Biochemist: An arginine on one of the target's strands stands out at this site, with an acidic side chain, a leucine and backbone from the antibody all gathered around it. The target is a DUF488 domain-containing protein from Microbacterium, and the binder is an antibody Fv.

Target sequence: MIGIGYEGLSGDQLVASLKAEGIEVLVDVRLTPLSRKPGLSKRALSAALTAAGIRYVHDRRLGNPKENRSAYADAASEDGVAARARYRELISGGEGADAVRELAALAEEHAVAVLCFEADQTHCHREQVIAAVKEVVTSVLV

Starting heavy (HC) and light (LC) variable domains: VH: EVQLQQSGTVLARPGASVKMSCEASGYTSTGYEIHWVKQRPGQGLEWIGAIVPKYGRASYIQKFKGKAKLTAVTSTTSVYMELSSLTNEDSAVYYCTLTEVYPIEIYWGQGTLVTVSA VL: EIVLTQSPVTLSVTPGDSVSLSCRASRDIDDDLHWFQQTSHESPRLLIKYADELASGIPSRFSGSGSGTDFTLSINSVETEDFGMYFCQQNAGLVDTFGGGTKLEIK

This is the structural model for those sequences.
């Protein structure tokens, strides 16, 4: 399972990258899957991926609340650490934990990519989604 | 105009297999799927699976994994569904649909009646 | 797999009444919910797409609302041709599912 951000990419470049990586399923973890870039809002992206043979799934349960996003720019700051802790808590229980388990099961059967905006994965909550999935897979192997 | 033509009525014995077809015409979009839906008499709709004909990639709801098999012929607009190990519970009308993903449009075939009797 | 629960199972009304049909998803599916009508033994037809968009050729007495987990199909002033089955479908997950259906019947 890999992460991908569309910052600096067109819709066509994103699709080409996913095909080059052999991705079968794109999981969109944006809370609100809208973009001013052509082809990168939910419905248009889904159509482009279907035409390329890639399944699109949007899971709003894995979204990062708007007020929690700006601090991700500096991972080492007190605000950046706190924001990441808040998001980790959100996906550790309830619907977030359910979504992580479902994503882990999906990644066992398919080549999955996790999508959000930021090109740098360390600046996006998708890094934490990937880490949480890895923890689930590791615990199941016990 | 999009049209879906499905194969004719099937009478089958328990334990047999049946293969039915769905042929799409009047469609030129690159972003479409063919879906299959089961409806037993007086019952609701059950989604079986979908295939992207260009790539032959199929997905199935868990209940129909191992029961249904979807295939497509890349040189035509034909999609097939094979049902195996038939039982009386498989007696139903089977619809295919052509689904454009965005903007969504959904076109239904006329259905194929399958009757399984001893 | 995402479960769609439709209610009521049966709704008996007189032509001219206004009604609402419910579809509830087992998890947040945003607006990836579609409504179908099946009258008599014919193939279903699309009524509402993406929770609230009227499909082509569908009369304006039909409308849809909702997002997330709770969705409603409304029929303003039911006509005799409206009696039949109504199904919701989601395409948010890896696989699609249908609700169990609501039968709209004449009182």
């Amino acid at each position: 399972m890999i992460g991908i951000g569309y910052e600096g990419l067109s819709g066509d470049q994103l699709v080409a990258s996913l095909k080059a990586e052999g991705i079968e399923v794109l999981v969109d973890v944006r809370l609100t899957p809208l973009s001013r870039k052509p082809g990168l809002s939910k419905r248009a992206l889904s159509a482009a991926l279907t035409a390329a043979g890639i399944r699109y799934v949007h899971d709003r349960r894995l979204g990062n609340p708007k007020e929690n996003r700006s601090a991700y720019a500096d991972a080492a700051s007190e605000d950046g650490v706190a924001a990441r802790a808040r998001y980790r808590e959100l996906i550790s229980g309830g619907e977030g934990a359910d979504a992580v388990r479902e994503l882990a099961a999906l990644a066992e059967e398919h080549a999955v990519a996790v999508l959000c905006f930021e090109a740098d994965q360390t600046h996006c909550h998708r890094e934490q989604v990937i880490a949480a999935v890895k923890e689930v897979v590791t615990s199941v192997l016990v | 105009e999009v049209q879906l033509q499905q194969s004719g009525t099937v009478l089958a014995r328990p334990g047999a297999s049946v293969k039915m077809s769905c042929e799409a015409s009047g469609y030129t979009s690159t972003g479409y799927e063919i879906h299959w839906v089961k409806q037993r008499p007086g019952q609701g709709l059950e989604w079986i699976g979908a295939i992207v004909p260009k790539y032959g990639r199929a997905s199935y709801i868990q209940k129909f994994k191992g029961k249904a098999k979807l295939t497509a012929v890349t040189s035509t607009t034909s999609v097939y569904m094979e049902l195996s190990s038939l039982t009386n519970e498989d007696s139903a009308v089977y619809y295919c649909t052509l689904t454009e993903v965005y903007p969504i449009e959904i076109y239904w075939g006329q259905g194929t009646l399958v009757t399984v009797s001893a | 797999e995402i479960v769609l629960t439709q209610s009521p199972v049966t709704l008996s009304v007189t032509p001219g009444d206004s009604v609402s049909l419910s579809c509830r998803a087992s998890r947040d599916i945003d607006d990836d919910l579609h409504w179908f009508q099946q009258t008599s033994h014919e193939s279903p037809r699309l009524l509402i797409k993406y929770a609230d968009e009227l499909a082509s050729g569908i009369p304006s007495r039909f409308s849809g609302s909702g997002s997330g987990t709770d969705f409603t199909l409304s029929i303003n002033s039911v006509e005799t041709e409206d009696f039949g089955m109504y199904f919701c479908q989601q395409n948010a997950g890896l696989v699609d599912t249908f609700g169990g259906g609501t039968k709209l019947e004449i009182k």

Structural biologist: That is Arg55, numbering each chain sequentially. Nothing here is measured in a lab; the structures and the effect of every change come from computation. Antibody residues carry HC or LC, and the rest are the target's. The HC loops cover a helix bearing Ala47 and Thr50, and the loop at Gly53. Acidic LC residues face Lys42, Arg43 and Arg60.

Biochemist: How does the variant with HC Y102F and LC E53F fare?

Structural biologist: It is predicted to bind more weakly than the start. In CDR-H3, HC Tyr102 lies against Arg43 and Ala44, whereas the phenylalanine shifts to Ala47. In CDR-L2, LC Phe53 only grazes Arg43, where the glutamate forms a salt bridge. Either change could be responsible, and a new salt bridge from HC Arg57 to Glu24 does not compensate.

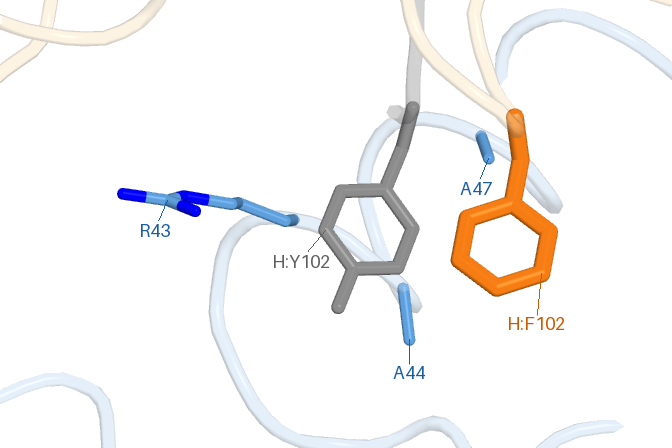
HC Y102F is shown near Arg43, Ala44 and Ala47, with the old side chain gray, the new one orange and target residues blue. Each close-up shows one of several predicted models, with close polar atoms joined by dashes; only those that persist from model to model count as bonds in the text.

Biochemist: What about HC Y32D with LC D28G and D31Y?

Structural biologist: That is computed to be strongly unfavorable, and the model cannot place the antibody reliably. In the start, HC Tyr32 just brushes Thr50, while in CDR-L1, LC Asp28 pairs with Arg60 and LC Asp31 with Lys42 and Arg43. Stripping acids from opposite this basic patch is a plausible cause, though none of the changes is isolated.

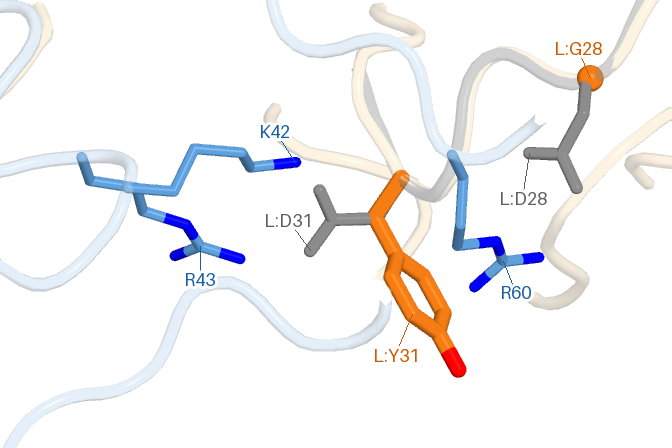
LC D31Y and D28G are overlaid on the earlier design's pose, with Lys42, Arg43 and Arg60.

Biochemist: And LC D31I alone?

Structural biologist: A weaker binder is expected. The aspartate's salt bridges to Lys42 and Arg43 disappear, and the isoleucine finds no lasting contact, although HC Tyr102 picks up Ala47. I infer that this charged surface prefers a carboxylate to a hydrocarbon.

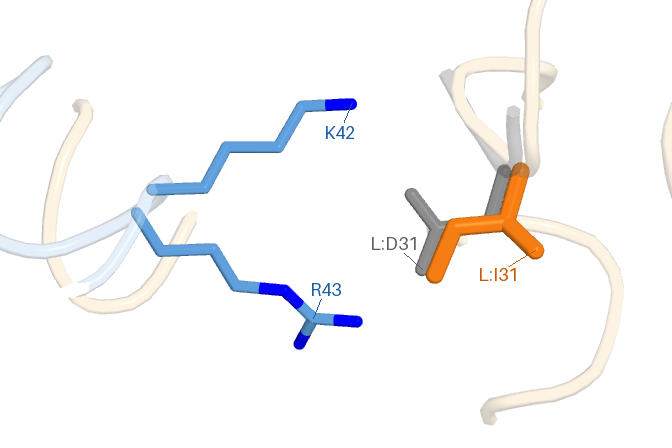
LC D31I is shown with Lys42 and Arg43.

Biochemist: What happens with HC V52Y and R57F, plus LC D32T?

Structural biologist: They are predicted to be severely damaging, leaving no dependable binding arrangement. In the start's CDR-H2, HC Val52 skims Thr50 and HC Arg57 hydrogen-bonds to the Gly53 backbone, while LC Asp32 pairs with Lys42. A phenylalanine side chain cannot make that hydrogen bond, threonine lacks the charge, and tyrosine may be too bulky, but these effects cannot be separated.

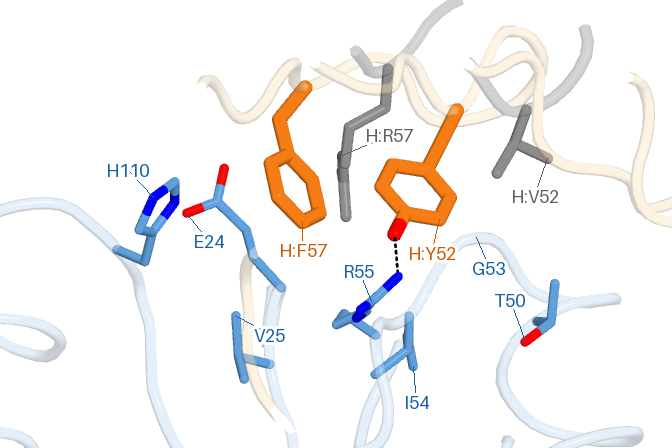
HC R57F and V52Y are shown with target residues including Thr50, Gly53 and Arg55.

Biochemist: What does HC G31A do in CDR-H1?

Structural biologist: It is computed to be favorable, and this variant becomes the current lead. The glycine hardly reaches Thr50 and Ala51, whereas alanine rests against Ala47 and Thr50. A methyl group probably fills a little space beside the helix's small side chains.

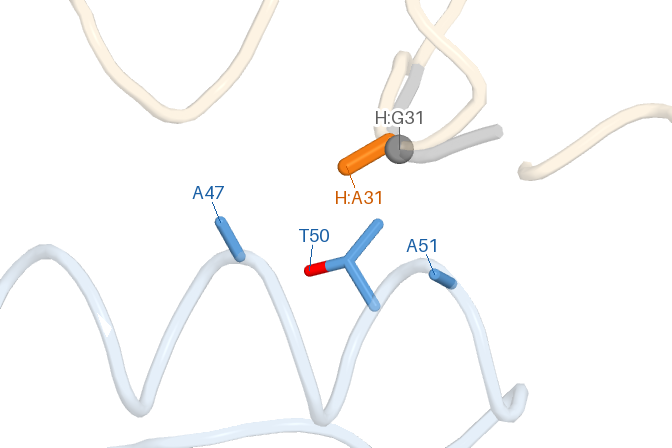
HC G31A is shown beside Ala47, Thr50 and Ala51.

Biochemist: On that background, what about HC Y55F with LC R27E and Y50G?

Structural biologist: This variant is expected to be a much weaker binder, and no trustworthy complex emerges. In the current lead, HC Tyr55 covers Ala51 to Gly53 and hydrogen-bonds to the Ala51 backbone, and LC Tyr50 leans on Arg43. The changes remove the former's hydroxyl and the latter's whole side chain. Swapping LC Arg27 for an acid might ease repulsion with Arg61, but any such benefit is hidden.

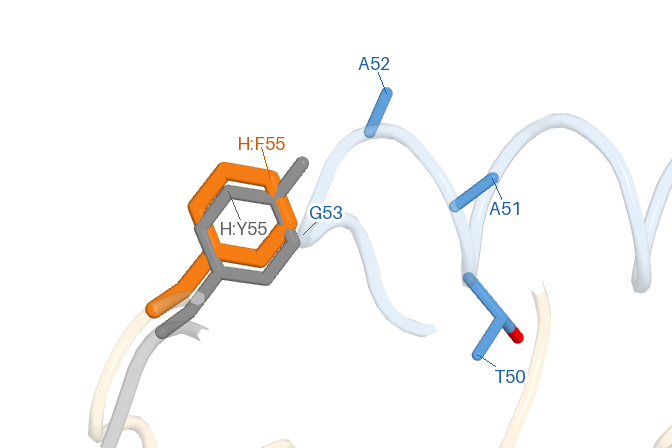
HC Y55F is shown with Thr50, Ala51, Ala52 and Gly53.

Biochemist: How do HC V52I and R57N do together?

Structural biologist: The pair is predicted to bind more tightly, and both join the current lead. Where valine only skims Thr50, HC Ile52 nestles against Thr50, Gly53 and Arg55. HC Asn57 keeps the hydrogen bond to the Gly53 backbone, adds a backbone hydrogen bond with Arg55, and removes a positive charge from beside that arginine. Elsewhere, framework HC Lys65 pairs with Glu109 and LC Leu94 reaches Val25. Closer packing and less repulsion may both contribute.

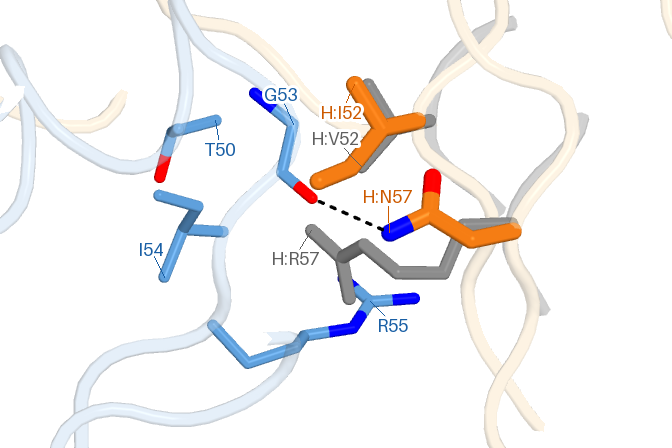
HC R57N and V52I are shown with Thr50, Gly53, Ile54 and Arg55.

Biochemist: What about HC S59K with LC A92I and L94K?

Structural biologist: Weaker binding is predicted. HC Lys59 presses a like charge against Arg55, which the serine scarcely meets. In CDR-L3, LC Leu94 sits among Val25, Arg55, Val57 and Leu106, but lysine retains only Leu106. LC position 92 stays marginal to Val57 and His58. Both lysines look ill suited to a largely hydrophobic patch that is already positively charged.

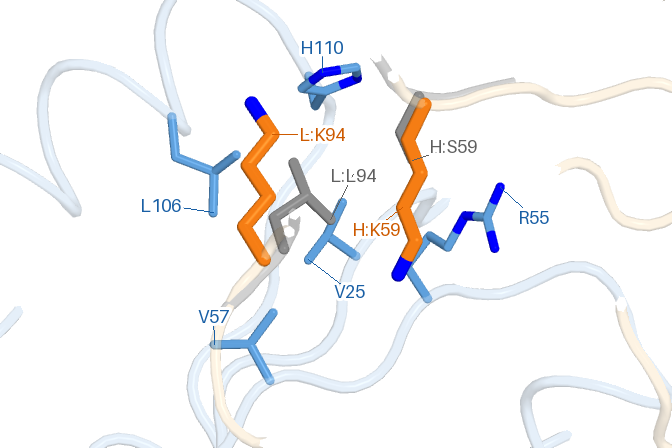
LC L94K and HC S59K are shown with Val25, Arg55, Val57, Leu106 and His110.

Biochemist: And HC Y102F paired with LC D31E?

Structural biologist: That is predicted to be tolerated, with no clear gain, so the current lead stands. HC Phe102 keeps the tyrosine's contacts with Arg43 and Ala44, and LC Glu31 preserves the salt bridges to Lys42 and Arg43. The hydroxyl seems dispensable and either acid seems to serve. This points toward LC E53F as the earlier problem, although the background differs.

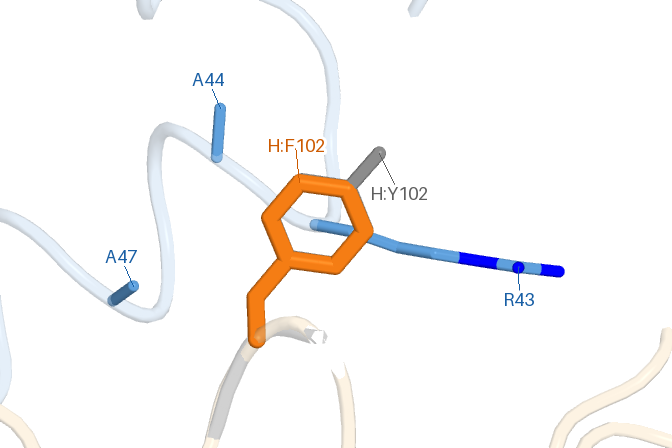
HC Y102F is shown with Arg43, Ala44 and Ala47.

Biochemist: What comes of HC T30D, K54V and Y55N?

Structural biologist: They are predicted to be advantageous, and all are carried forward. HC Asn55 trades the tyrosine's hydrogen bond to the Ala51 backbone for one to Gly53. HC Val54 lightly meets the stretch from Thr50 to Gly53, where lysine has no stable contact, and HC position 30 still only brushes Ala51. Nearby, HC Ile52 gains Ile54, and HC Asn57 lies against Arg55 and bonds to the Glu24 backbone.

LC Asp30 loses its packing against Arg60, and LC Asp31 its bridge to Lys42. A snugger CDR-H2 and a less positive antibody may outweigh that, but no single change earns the credit.

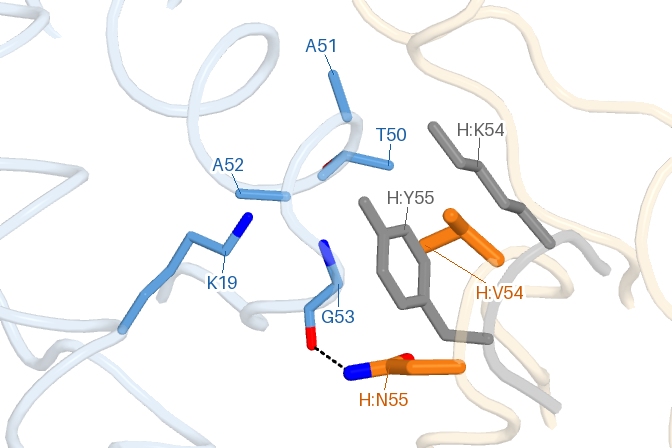
HC Y55N and K54V are shown with Lys19 and the stretch from Thr50 to Gly53.

Biochemist: How about HC I51F and LC Y50F?

Structural biologist: Together they are computed to be unfavorable. LC Phe50 lies against Arg43 just as tyrosine does, and HC Phe51 loses only a faint contact with Arg55, so the direct contacts explain little. However, HC Ile52 loses Ile54, HC Asn57 its backbone bond with Arg55, and HC Tyr102 its contact with Ala44. The larger HC side chain may nudge CDR-H2 out of position.

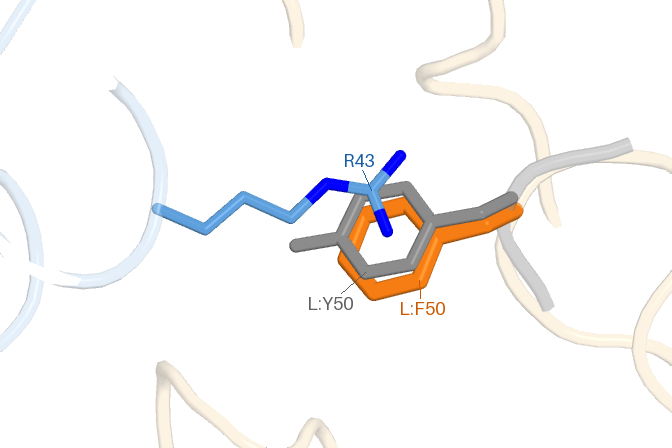
LC Y50F is shown beside Arg43.

Biochemist: What is the effect of LC D32Y with G93L?

Structural biologist: The variant is predicted to bind far more weakly. LC Tyr32 still touches Lys42 but cannot replace the aspartate's salt bridge. LC Leu93, like the glycine, only skirts Val57, and it also grazes Glu102. HC Asn57 loses its backbone bond with Arg55, HC Ser59 slips off that arginine, and HC Tyr102 leaves Ala44. Lost charge and added bulk could both unsettle the fit.

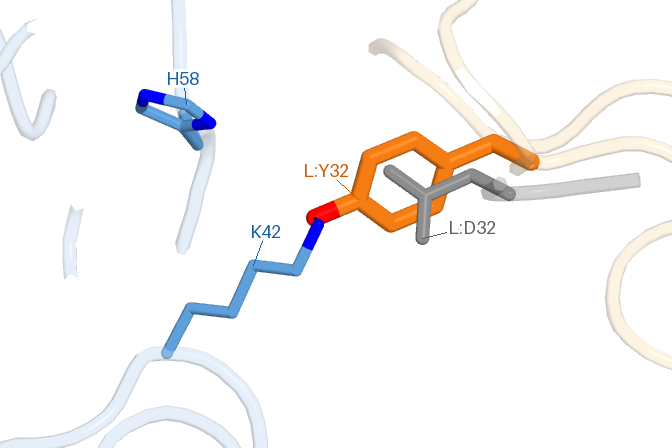
LC D32Y is shown with Lys42 and His58.

Biochemist: And HC I52R and V101A with LC A92L?

Structural biologist: That combination is predicted to be highly damaging. HC Arg52 gives up Thr50 and Ile54 and puts a positive charge beside Arg55, from which HC Asn57 disengages. HC Ala101 keeps Ala47 and Thr50 but loses Ser46, and LC position 92 remains peripheral. New contacts, including a salt bridge from LC Arg27 to Glu102, do not make up for it. I suspect the arginine most, though it is not isolated.

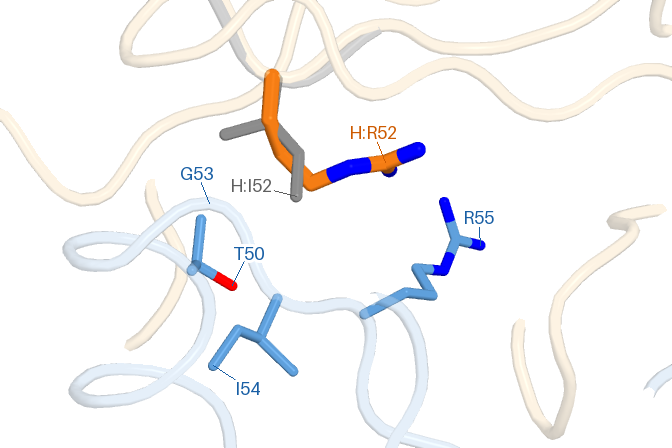
HC I52R is shown with Thr50, Gly53, Ile54 and Arg55.

Biochemist: What about HC Y102E and LC A92N?

Structural biologist: The pair is computed to be roughly neutral, and neither is kept. HC Glu102 stays against Arg43 without a clear salt bridge and lets go of Ala44. LC Asn92 is as remote from Val57 and His58 as alanine. An aromatic ring appears optional at HC position 102.

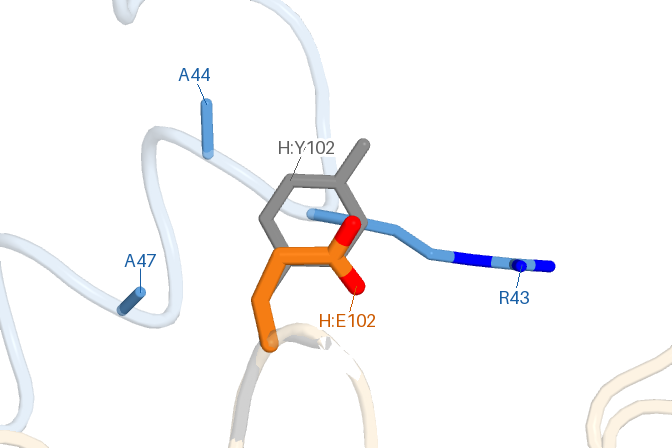
HC Y102E is shown near Arg43, Ala44 and Ala47.

Biochemist: And HC N57S with LC L94F?

Structural biologist: Binding is expected to be about the same, so the current lead stays. HC Ser57 lacks the asparagine's hydrogen bonds with Glu24, Gly53 and Arg55. HC Glu33 also loses a salt bridge to Arg55, and HC Ile52 its contact with Ile54. LC Phe94 keeps the leucine's partners and adds His110. A gain may offset a loss, or both changes may matter little.

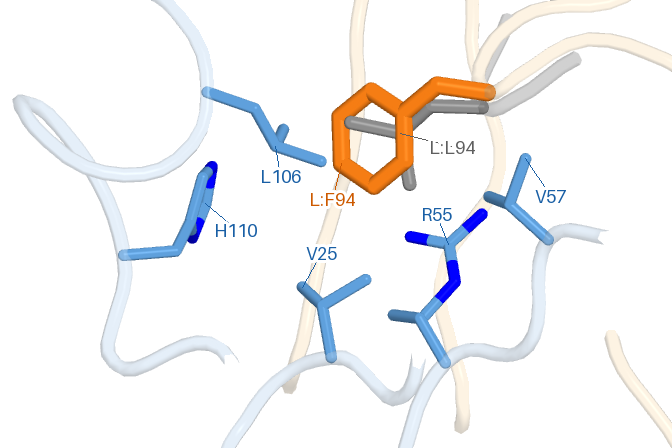
LC L94F is shown with Val25, Arg55, Val57, Leu106 and His110.

Biochemist: Which design comes out best overall?

Structural biologist: The one with HC T30D, G31A, V52I, K54V, Y55N and R57N and the original LC. It is predicted to bind much more tightly than the start, with a confidently modelled interface.

Its sequences: VH: EVQLQQSGTVLARPGASVKMSCEASGYTSDAYEIHWVKQRPGQGLEWIGAIIPVNGNASYIQKFKGKAKLTAVTSTTSVYMELSSLTNEDSAVYYCTLTEVYPIEIYWGQGTLVTVSA VL: EIVLTQSPVTLSVTPGDSVSLSCRASRDIDDDLHWFQQTSHESPRLLIKYADELASGIPSRFSGSGSGTDFTLSINSVETEDFGMYFCQQNAGLVDTFGGGTKLEIK

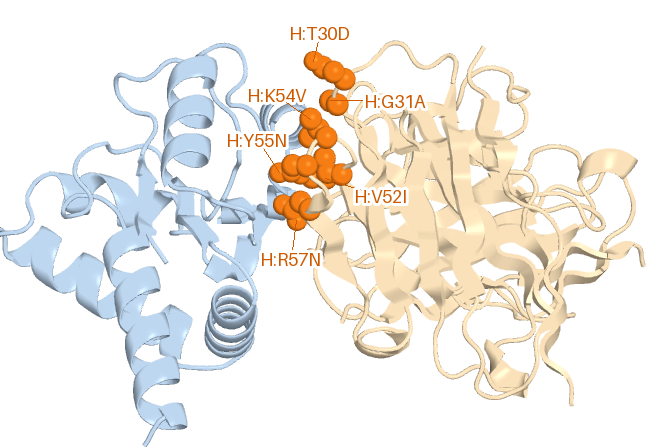
The whole final complex is shown with the target pale blue, the binder pale orange and side chains that differ from the start as orange spheres.

Biochemist: So what does this target want from a binder?

Structural biologist: The predictions favor a close, nonpolar fit along the helix and into the following loop, from HC Ala31, Val101 and Ile52. Compact polar side chains at HC positions 55 and 57 suit the exposed backbone around Gly53, although serine passes at 57 alongside LC Phe94. Arg55 is met by acidic HC Glu33, and the patch at Val25, Val57 and Leu106 suits leucine or phenylalanine at LC position 94.

Facing Lys42, Arg43 and Arg60, they favor keeping acids at LC positions 28, 31, 32 and 53, with only position 31 tested alone. HC position 102 appears permissive. They argue against adding positive charge around Arg55, trading those acids for uncharged side chains and, more tentatively, putting aromatic bulk at HC positions 51 and 52.